# A minibinder on a helical surface of a phosphorylmutase

The surface this binder covers is built from neighbouring helices, with a patch of small alanine side chains bordered by charged and polar residues. It belongs to carboxyvinyl-carboxyphosphonate phosphorylmutase from Burkholderiales.

Target sequence: MDQAVQIKHAQTLRRLHHADDVLLLPNAWDAGSAALFADGGFGAIATTSGGVAWALGYQDGEQVPLQEVLSVVRRITHTVALPVTVDFESGYGTGPEQVAQAVRALIATGAVGVNLEDGMTGHGPQRGVQESAERIHAARQAAEQAGIALVINARIDNWMHPVDSPSAPLADALARAAAYRAAGADCLYPIGLSEKATIATFVREAGIPVNVMAGAGGMDLAGLRQIGVARVSTATRFATLALGTLRQAAQELLRSGSFDALAGDFSYRDAQQLFKAG

The binder has 93 residues and meets the target with its first two helices.

Starting binder: MEEIKELFRQMLDLISKARRLIEETKDDDKKKKFEKIKEKLQKLIKRYAFFMKKVEKDARRGDDKNDKKYKKEFEKFREEYGDLSKELKAAQS

Structure prediction before any mutation:
Amino acid sequence: MDQAVQIKHAQTLRRLHHADDVLLLPNAWDAGSAALFADGGFGAIATTSGGVAWALGYQDGEQVPLQEVLSVVRRITHTVALPVTVDFESGYGTGPEQVAQAVRALIATGAVGVNLEDGMTGHGPQRGVQESAERIHAARQAAEQAGIALVINARIDNWMHPVDSPSAPLADALARAAAYRAAGADCLYPIGLSEKATIATFVREAGIPVNVMAGAGGMDLAGLRQIGVARVSTATRFATLALGTLRQAAQELLRSGSFDALAGDFSYRDAQQLFKAG
Amino acid sequence: MEEIKELFRQMLDLISKARRLIEETKDDDKKKKFEKIKEKLQKLIKRYAFFMKKVEKDARRGDDKNDKKYKKEFEKFREEYGDLSKELKAAQS
């Protein structure tokens, strides 16, 4: 990707976080899903680490070798003329220096955004605020050195594992928010936070754009816009919807021998149009 | 407010340096000193994150009642950072 184009994409993605309307951000897992979302009229594309992993035959949780993840991202950035942000899990690095190296490689794919989570891979304990802030700071420095205004979305895992949650999860999450903002985060993502009043409080006190998952607090897009959410993403939901639909059709074929389950309204011609040059 | 964020970034740079020194040193006595300084920095960074949360909350509300208190607290944090920075430098000798 031309660096001038990548700089423009980074600027566009950053502006979308501050627009009057909510950034609705679908999570792709390959060039095909990204092309579908671009054709559908979305203004930016995210990835889902789960969808990428499953498409490559791995479990989620940084099990995919980094170079295979980067190859998928490069295919997506080559296929769509939109800003791409990547679900980079905890950053593919044992420490801040390794995270910086991984982020430099990610920027080289043409990506202009990254999710970095303070949870460990799998169900391991959440990193301390200082360790997570170090990793975010290293990512910010790597982006500055590359000359790309990378949008860093810091995922806060305080509500992901109730057994491991802090005793005062909102107070802790707001301290993390202040730290991650100071370290260089552009957006905060309190994944798993489901209580409507608590979401509203987090949004008011975050000081920068807030990302929530679609359906957070039982709210639709209009409700999330009303309380000031800046970004709504879909996590693995499109990927699992596709896999669930495929499974249902395959099971019906095996059970009945009928080809009715193969009938759908997305044709070979529709797919060919998605990848039509120019 | 930029001064407050900059000190936090300086603390992050210092703890990163301490971690590299722990990984690189072969002297067990120096390694123990670096680890103790790293632990002090971890505690300082956590306390400072809560300080930043307080300052940002009041600033967002337009509440300036605590500005003089926060300036005094900031200078104490700056002094603690400076002391740990000197301690890490001395431990490298």

The structures and the changes in binding described here all come from computation, with nothing measured. Each design mutates the template, meaning the best binder so far.

## L12Q and F50I

What happens when leucine 12 becomes glutamine and phenylalanine 50 becomes isoleucine? The design is predicted to bind far worse, and the template stays.

Binder L12 nestles among target A133, E134, H137 and A183, while F50, on the second helix, covers target A175. The mutant has no reliable placement, so its contacts are unknown. Burying a polar amide could be costly, as could losing the ring.

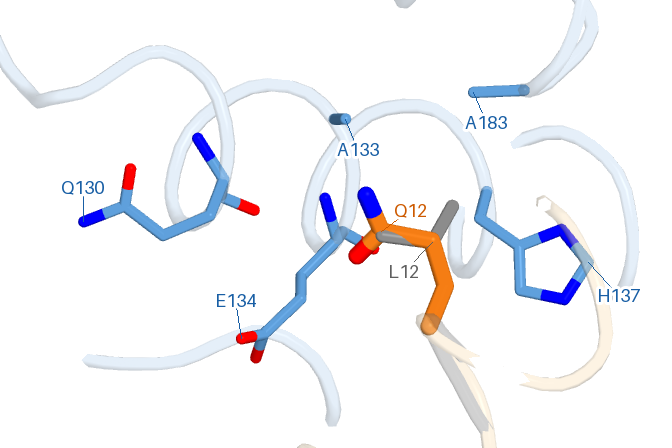
L12Q overlaid on the template's pose, with the old side chain gray, the new one orange and target Q130, A133, E134, H137 and A183 blue. In every panel, a dashed line is a polar contact in that particular model; the discussion ignores those that don't recur across predictions.

## R19Q

Can neutral glutamine stand in for this first-helix arginine? Predicted binding is much worse, so R19 remains.

The arginine lies against target P96 and forms a salt bridge with target E134. Glutamine's shorter reach and missing charge plausibly explain the loss, though its own position is uncertain.

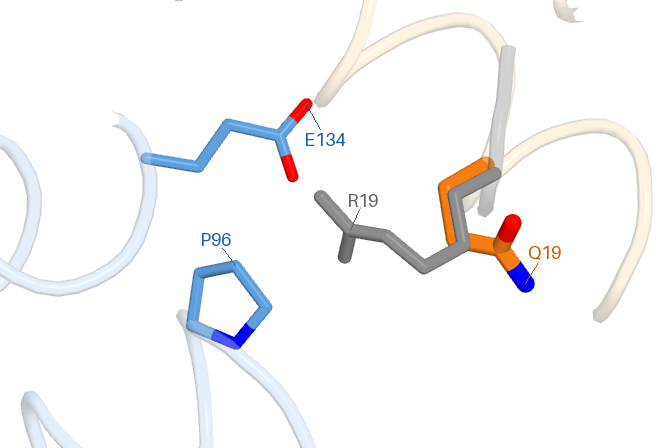
R19Q beside target P96 and E134.

## K46R and R60V

How does the second helix fare with arginine at 46 and valine at 60? This design is predicted to bind far worse and is set aside.

Binder K46 touches target V129, and binder R60 hydrogen bonds to the backbone of target R204 and E205. Valine's side chain cannot make those bonds, but with two mutations and no dependable complex, the cause stays open.

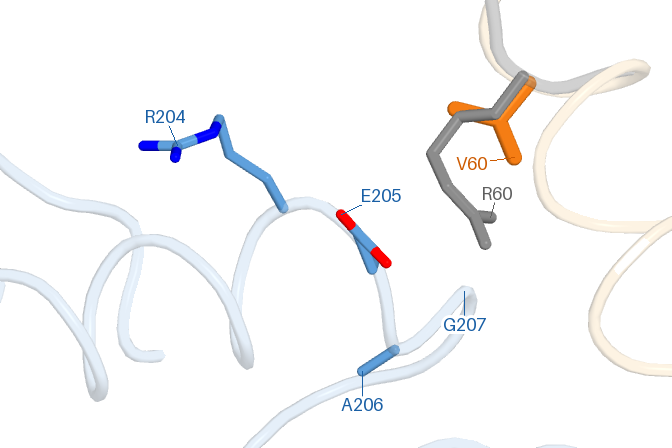
R60V overlaid on the template's pose, near target R204, E205, A206 and G207.

## F8H and R9Y

What do histidine and tyrosine do side by side on the first helix? Together they are predicted to bind much worse, and neither is kept.

Binder F8 covers target A133, A179 and A182. Binder R9 leans on target H137 and hydrogen bonds to the backbone of target A182. The new contacts are unresolved, but histidine may be too polar for the alanines, and tyrosine may miss the backbone bond.

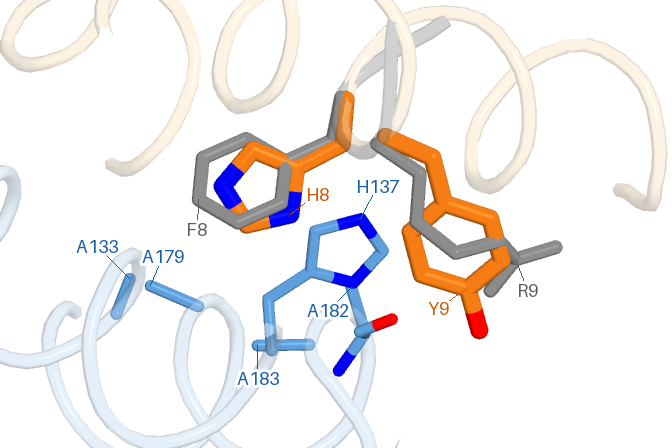
F8H and R9Y overlaid on the template's pose, with target A133, H137, A179, A182 and A183.

## L12F

Does an aromatic ring suit position 12? With phenylalanine, the binder is predicted to bind far worse, so leucine stays.

No trustworthy arrangement emerges. Both residues are hydrophobic, which suggests that the space between target A133, H137 and A183 also selects for size and shape.

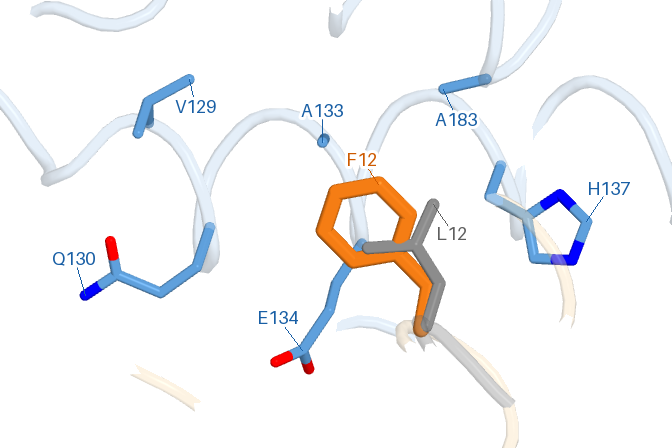
L12F overlaid on the template's pose, among target V129, Q130, A133, E134, H137 and A183.

## R9K and I45Y

What follows from lysine at 9 and tyrosine at 45? Much worse binding is predicted, leaving the template unchanged.

Binder I45, on the second helix, rests against target Q130, where tyrosine might be too bulky. Lysine keeps the charge of binder R9 but may not reach the backbone of target A182. The model is too uncertain to distinguish these ideas.

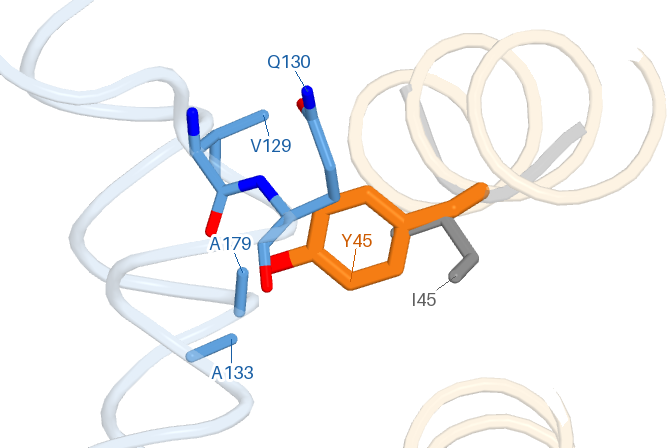
I45Y overlaid on the template's pose, near target V129, Q130, A133 and A179.

## R60K

Are arginine and lysine interchangeable at 60? The lysine design is predicted to bind far worse and is dropped.

It keeps the charge yet finds no convincing fit. Arginine's broad guanidinium group can donate hydrogen bonds to the backbone of both target R204 and E205, a geometry that probably neither lysine nor valine reproduces.

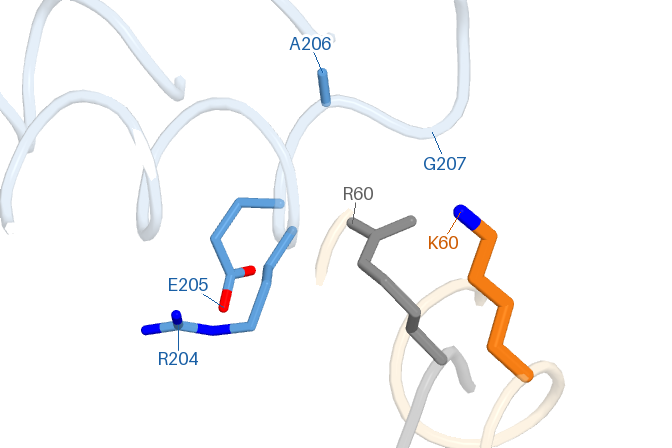
R60K beside target R204, E205, A206 and G207.

## F8I and R9T

How do the branched residues isoleucine and threonine serve at 8 and 9? Binding is predicted to be much worse, and F8 and R9 remain.

Isoleucine may cover less of the target's alanine patch, and threonine is probably too short to reach the backbone of target A182. Without a reliable complex, both explanations are tentative.

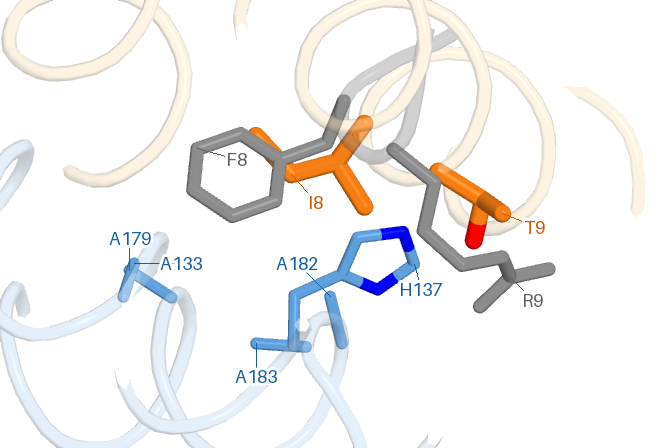
F8I and R9T with target A133, H137, A179, A182 and A183.

## Q42F and F50A

What if the second helix gains a ring at 42 and gives one up at 50? The result is predicted to bind far worse and goes no further.

Binder Q42 adjoins target Q130, a polar partner that may not suit phenylalanine. Alanine at 50 would leave target A175 less covered. Where this mutant sits is unclear.

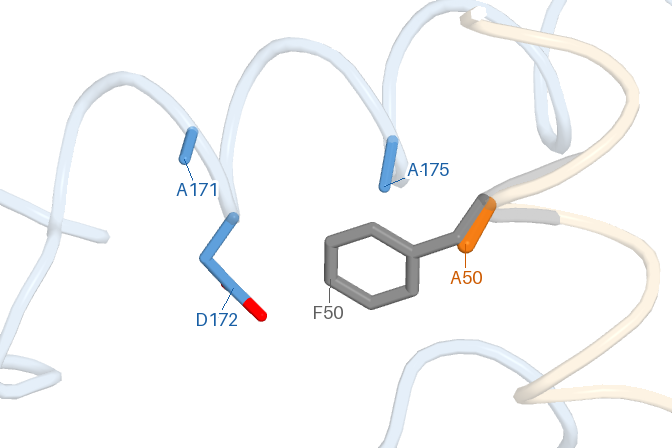
F50A overlaid on the template's pose, near target A171, D172 and A175.

## F50Y and E56L

What do tyrosine at 50 and leucine at 56 bring to the second helix? The design is predicted to bind better, and both mutations enter the template.

Binder Y50 keeps the ring against target A175 and adds a hydrogen bond to target D172, chemistry that suits a border between nonpolar and acidic surface. At 56, glutamate's contact with target R181 gives way to leucine's with target A178. Either mutation could supply the gain.

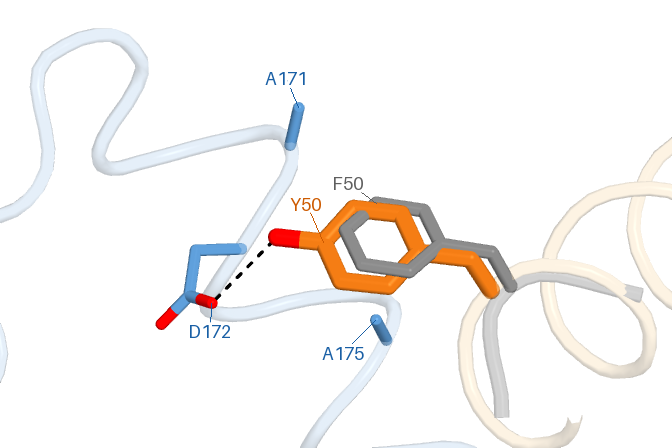
F50Y beside target A171, D172 and A175.

## Q42H and Y50P

How does that helix respond to histidine at 42 and proline at 50? Far worse binding is predicted, so Q42 and Y50 stay.

Proline removes the side chain that meets target D172 and A175, and it tends to distort helices. Histidine could also disturb the contact with target Q130, but no credible pose shows what happens.

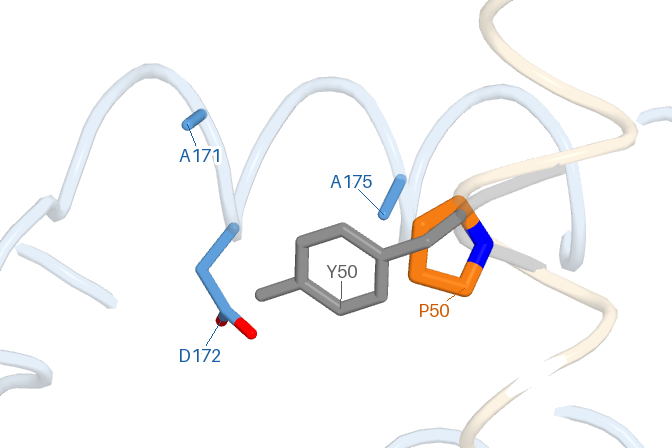
Y50P overlaid on the template's pose, near target A171, D172 and A175.

## K5R

Does exchanging lysine for arginine matter early in the first helix? This design is predicted to bind better and becomes the template.

Binder K5 touches target A182. R5 retains that contact and also lies against target R181. Both place a positive charge near that target arginine, so the benefit seems to come from added packing despite the like charges.

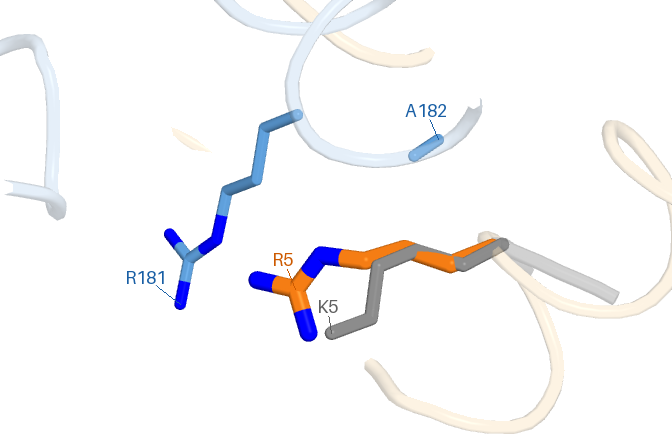
K5R beside target R181 and A182.

## R5Q and L12N

What is the effect of amide side chains at 5 and 12? The pair is predicted to bind much worse and is discarded.

Glutamine removes the like charge near target R181 but may sacrifice packing. Asparagine brings a polar group toward target A133 and A183. Although the new contacts cannot be established, the result fits a preference for leucine at 12.

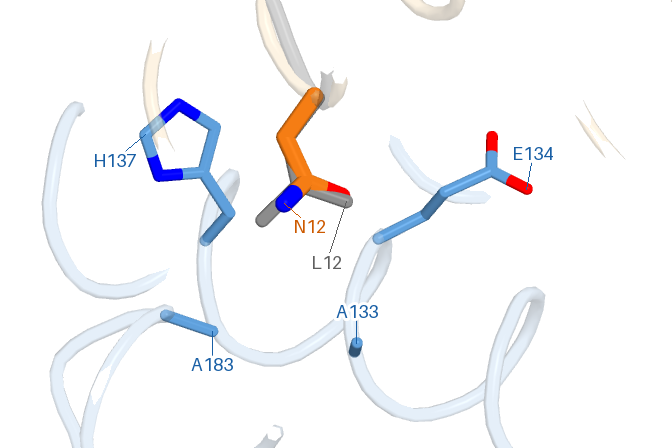
L12N overlaid on the template's pose, among target A133, E134, H137 and A183.

## I15A and L56E

What happens when position 15 shrinks to alanine and 56 returns to glutamate? Better binding is predicted, and both mutations carry forward.

In the outgoing template, L56 no longer has a consistent partner, whereas E56 touches target A178 and forms a salt bridge with target R181. On the first helix, I15 meets target E134, while A15 meets target Q130.

Other contacts shift too. Binder S16 gains a hydrogen bond to target E134, binder R19 a salt bridge to target E97, and binder A49 a contact with target A175. Binder Q42 leaves target Q130, and binder D13 loses its hydrogen bond to target Q141. Binder Y50 loses its bond to the side chain of target D172, though it bonds to that residue's backbone. Alanine may let the helices settle differently, but the credit cannot be divided between the mutations.

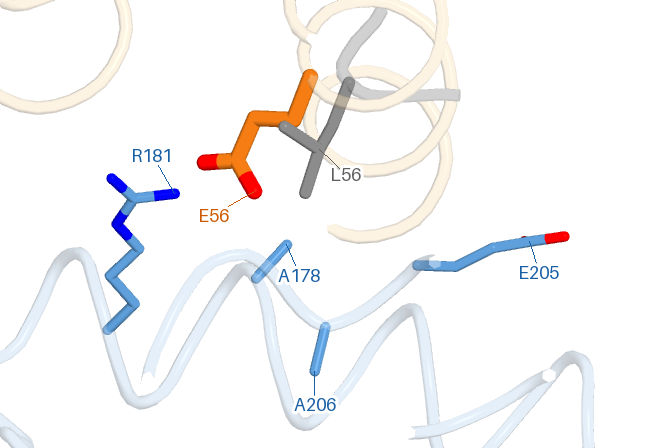
L56E with target A178, R181, E205 and A206.

## R20N and K46L

How does the binder do with uncharged residues at 20 and 46? It is predicted to bind far worse, and the template holds.

Binder R20, on the first helix, pairs with the negative charge of target E97, while N20 finds no lasting partner. L46 only grazes target V129, which binder K46 lies against. Binder R19 also loses its bridge to E97, although binder Q42 gains packing and a hydrogen bond with target Q130. Losing the attraction to E97 plausibly outweighs that gain.

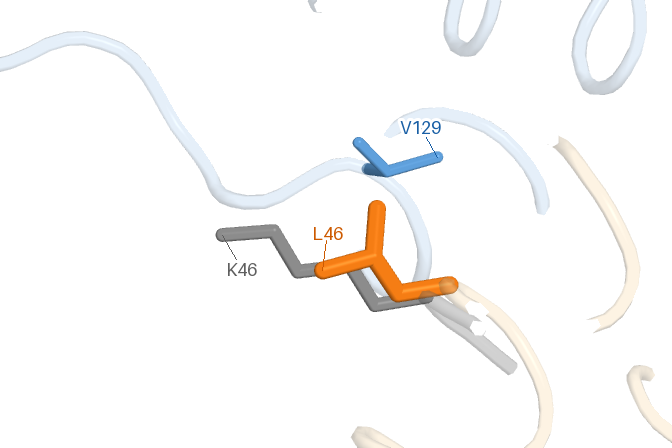
K46L beside target V129.

## R19N and Y50H

What comes of asparagine at 19 with histidine at 50? Predicted binding is much worse, so neither mutation is adopted.

Binder N19 hydrogen bonds to target E134 but lacks arginine's salt bridges to target E97 and E134 and its contact with P96. Binder H50 still touches target A175 but loses A171 and the backbone bond to D172. Binder R5, A49 and M52 also part from target R181, A175 and A179, respectively. As with R19Q, a short neutral residue appears poorly matched to the acidic edge, though histidine may contribute.

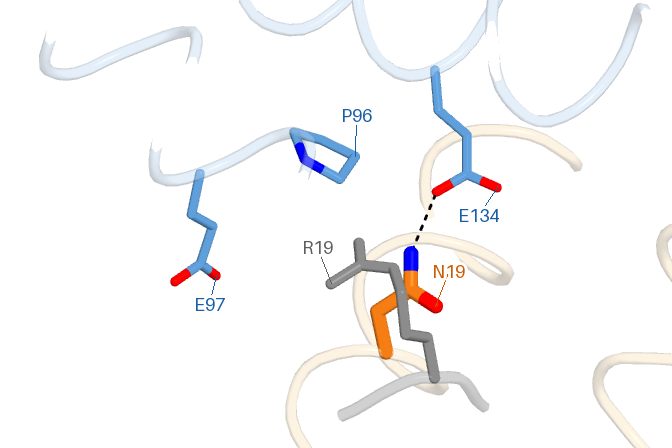
R19N beside target P96, E97 and E134.

## What this target wants from a binder

The best design carries K5R, I15A and F50Y, with position 56 back at its original glutamate. It is predicted to bind far better than the starting binder, and its interface is modelled with confidence.

Final binder: MEEIRELFRQMLDLASKARRLIEETKDDDKKKKFEKIKEKLQKLIKRYAYFMKKVEKDARRGDDKNDKKYKKEFEKFREEYGDLSKELKAAQS

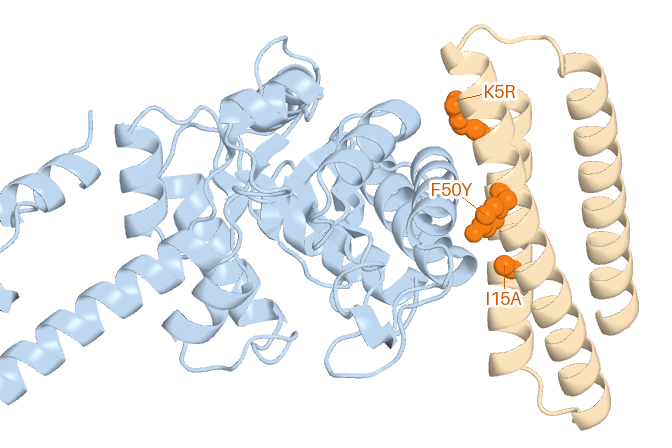
The final complex, with the target pale blue, the binder pale orange and the side chains from K5R, I15A and F50Y as orange spheres.

The predictions favor a closely fitted hydrophobic centre, with binder F8, L12 and M52 over the target's alanines. Around it, they favor long arginines: R19 and R20 at the acidic edge formed by target E97 and E134, R9 and R60 for hydrogen bonds to the target backbone, and R5 for packing against target R181 and A182. Single mutations support the choices at 5, 12, 19 and 60 most directly. Tyrosine at 50 beside target D172, a small residue at 15 and glutamate at 56 facing target R181 also belong to the favored design, though their support comes from paired mutations.

The predictions argue against a ring at 12, a short neutral residue at 19 and treating lysine as equivalent to arginine at 60. Less directly, they discourage polar residues at 8 or 12, removing the charge at 20, and giving up the large aromatic side chain at 50.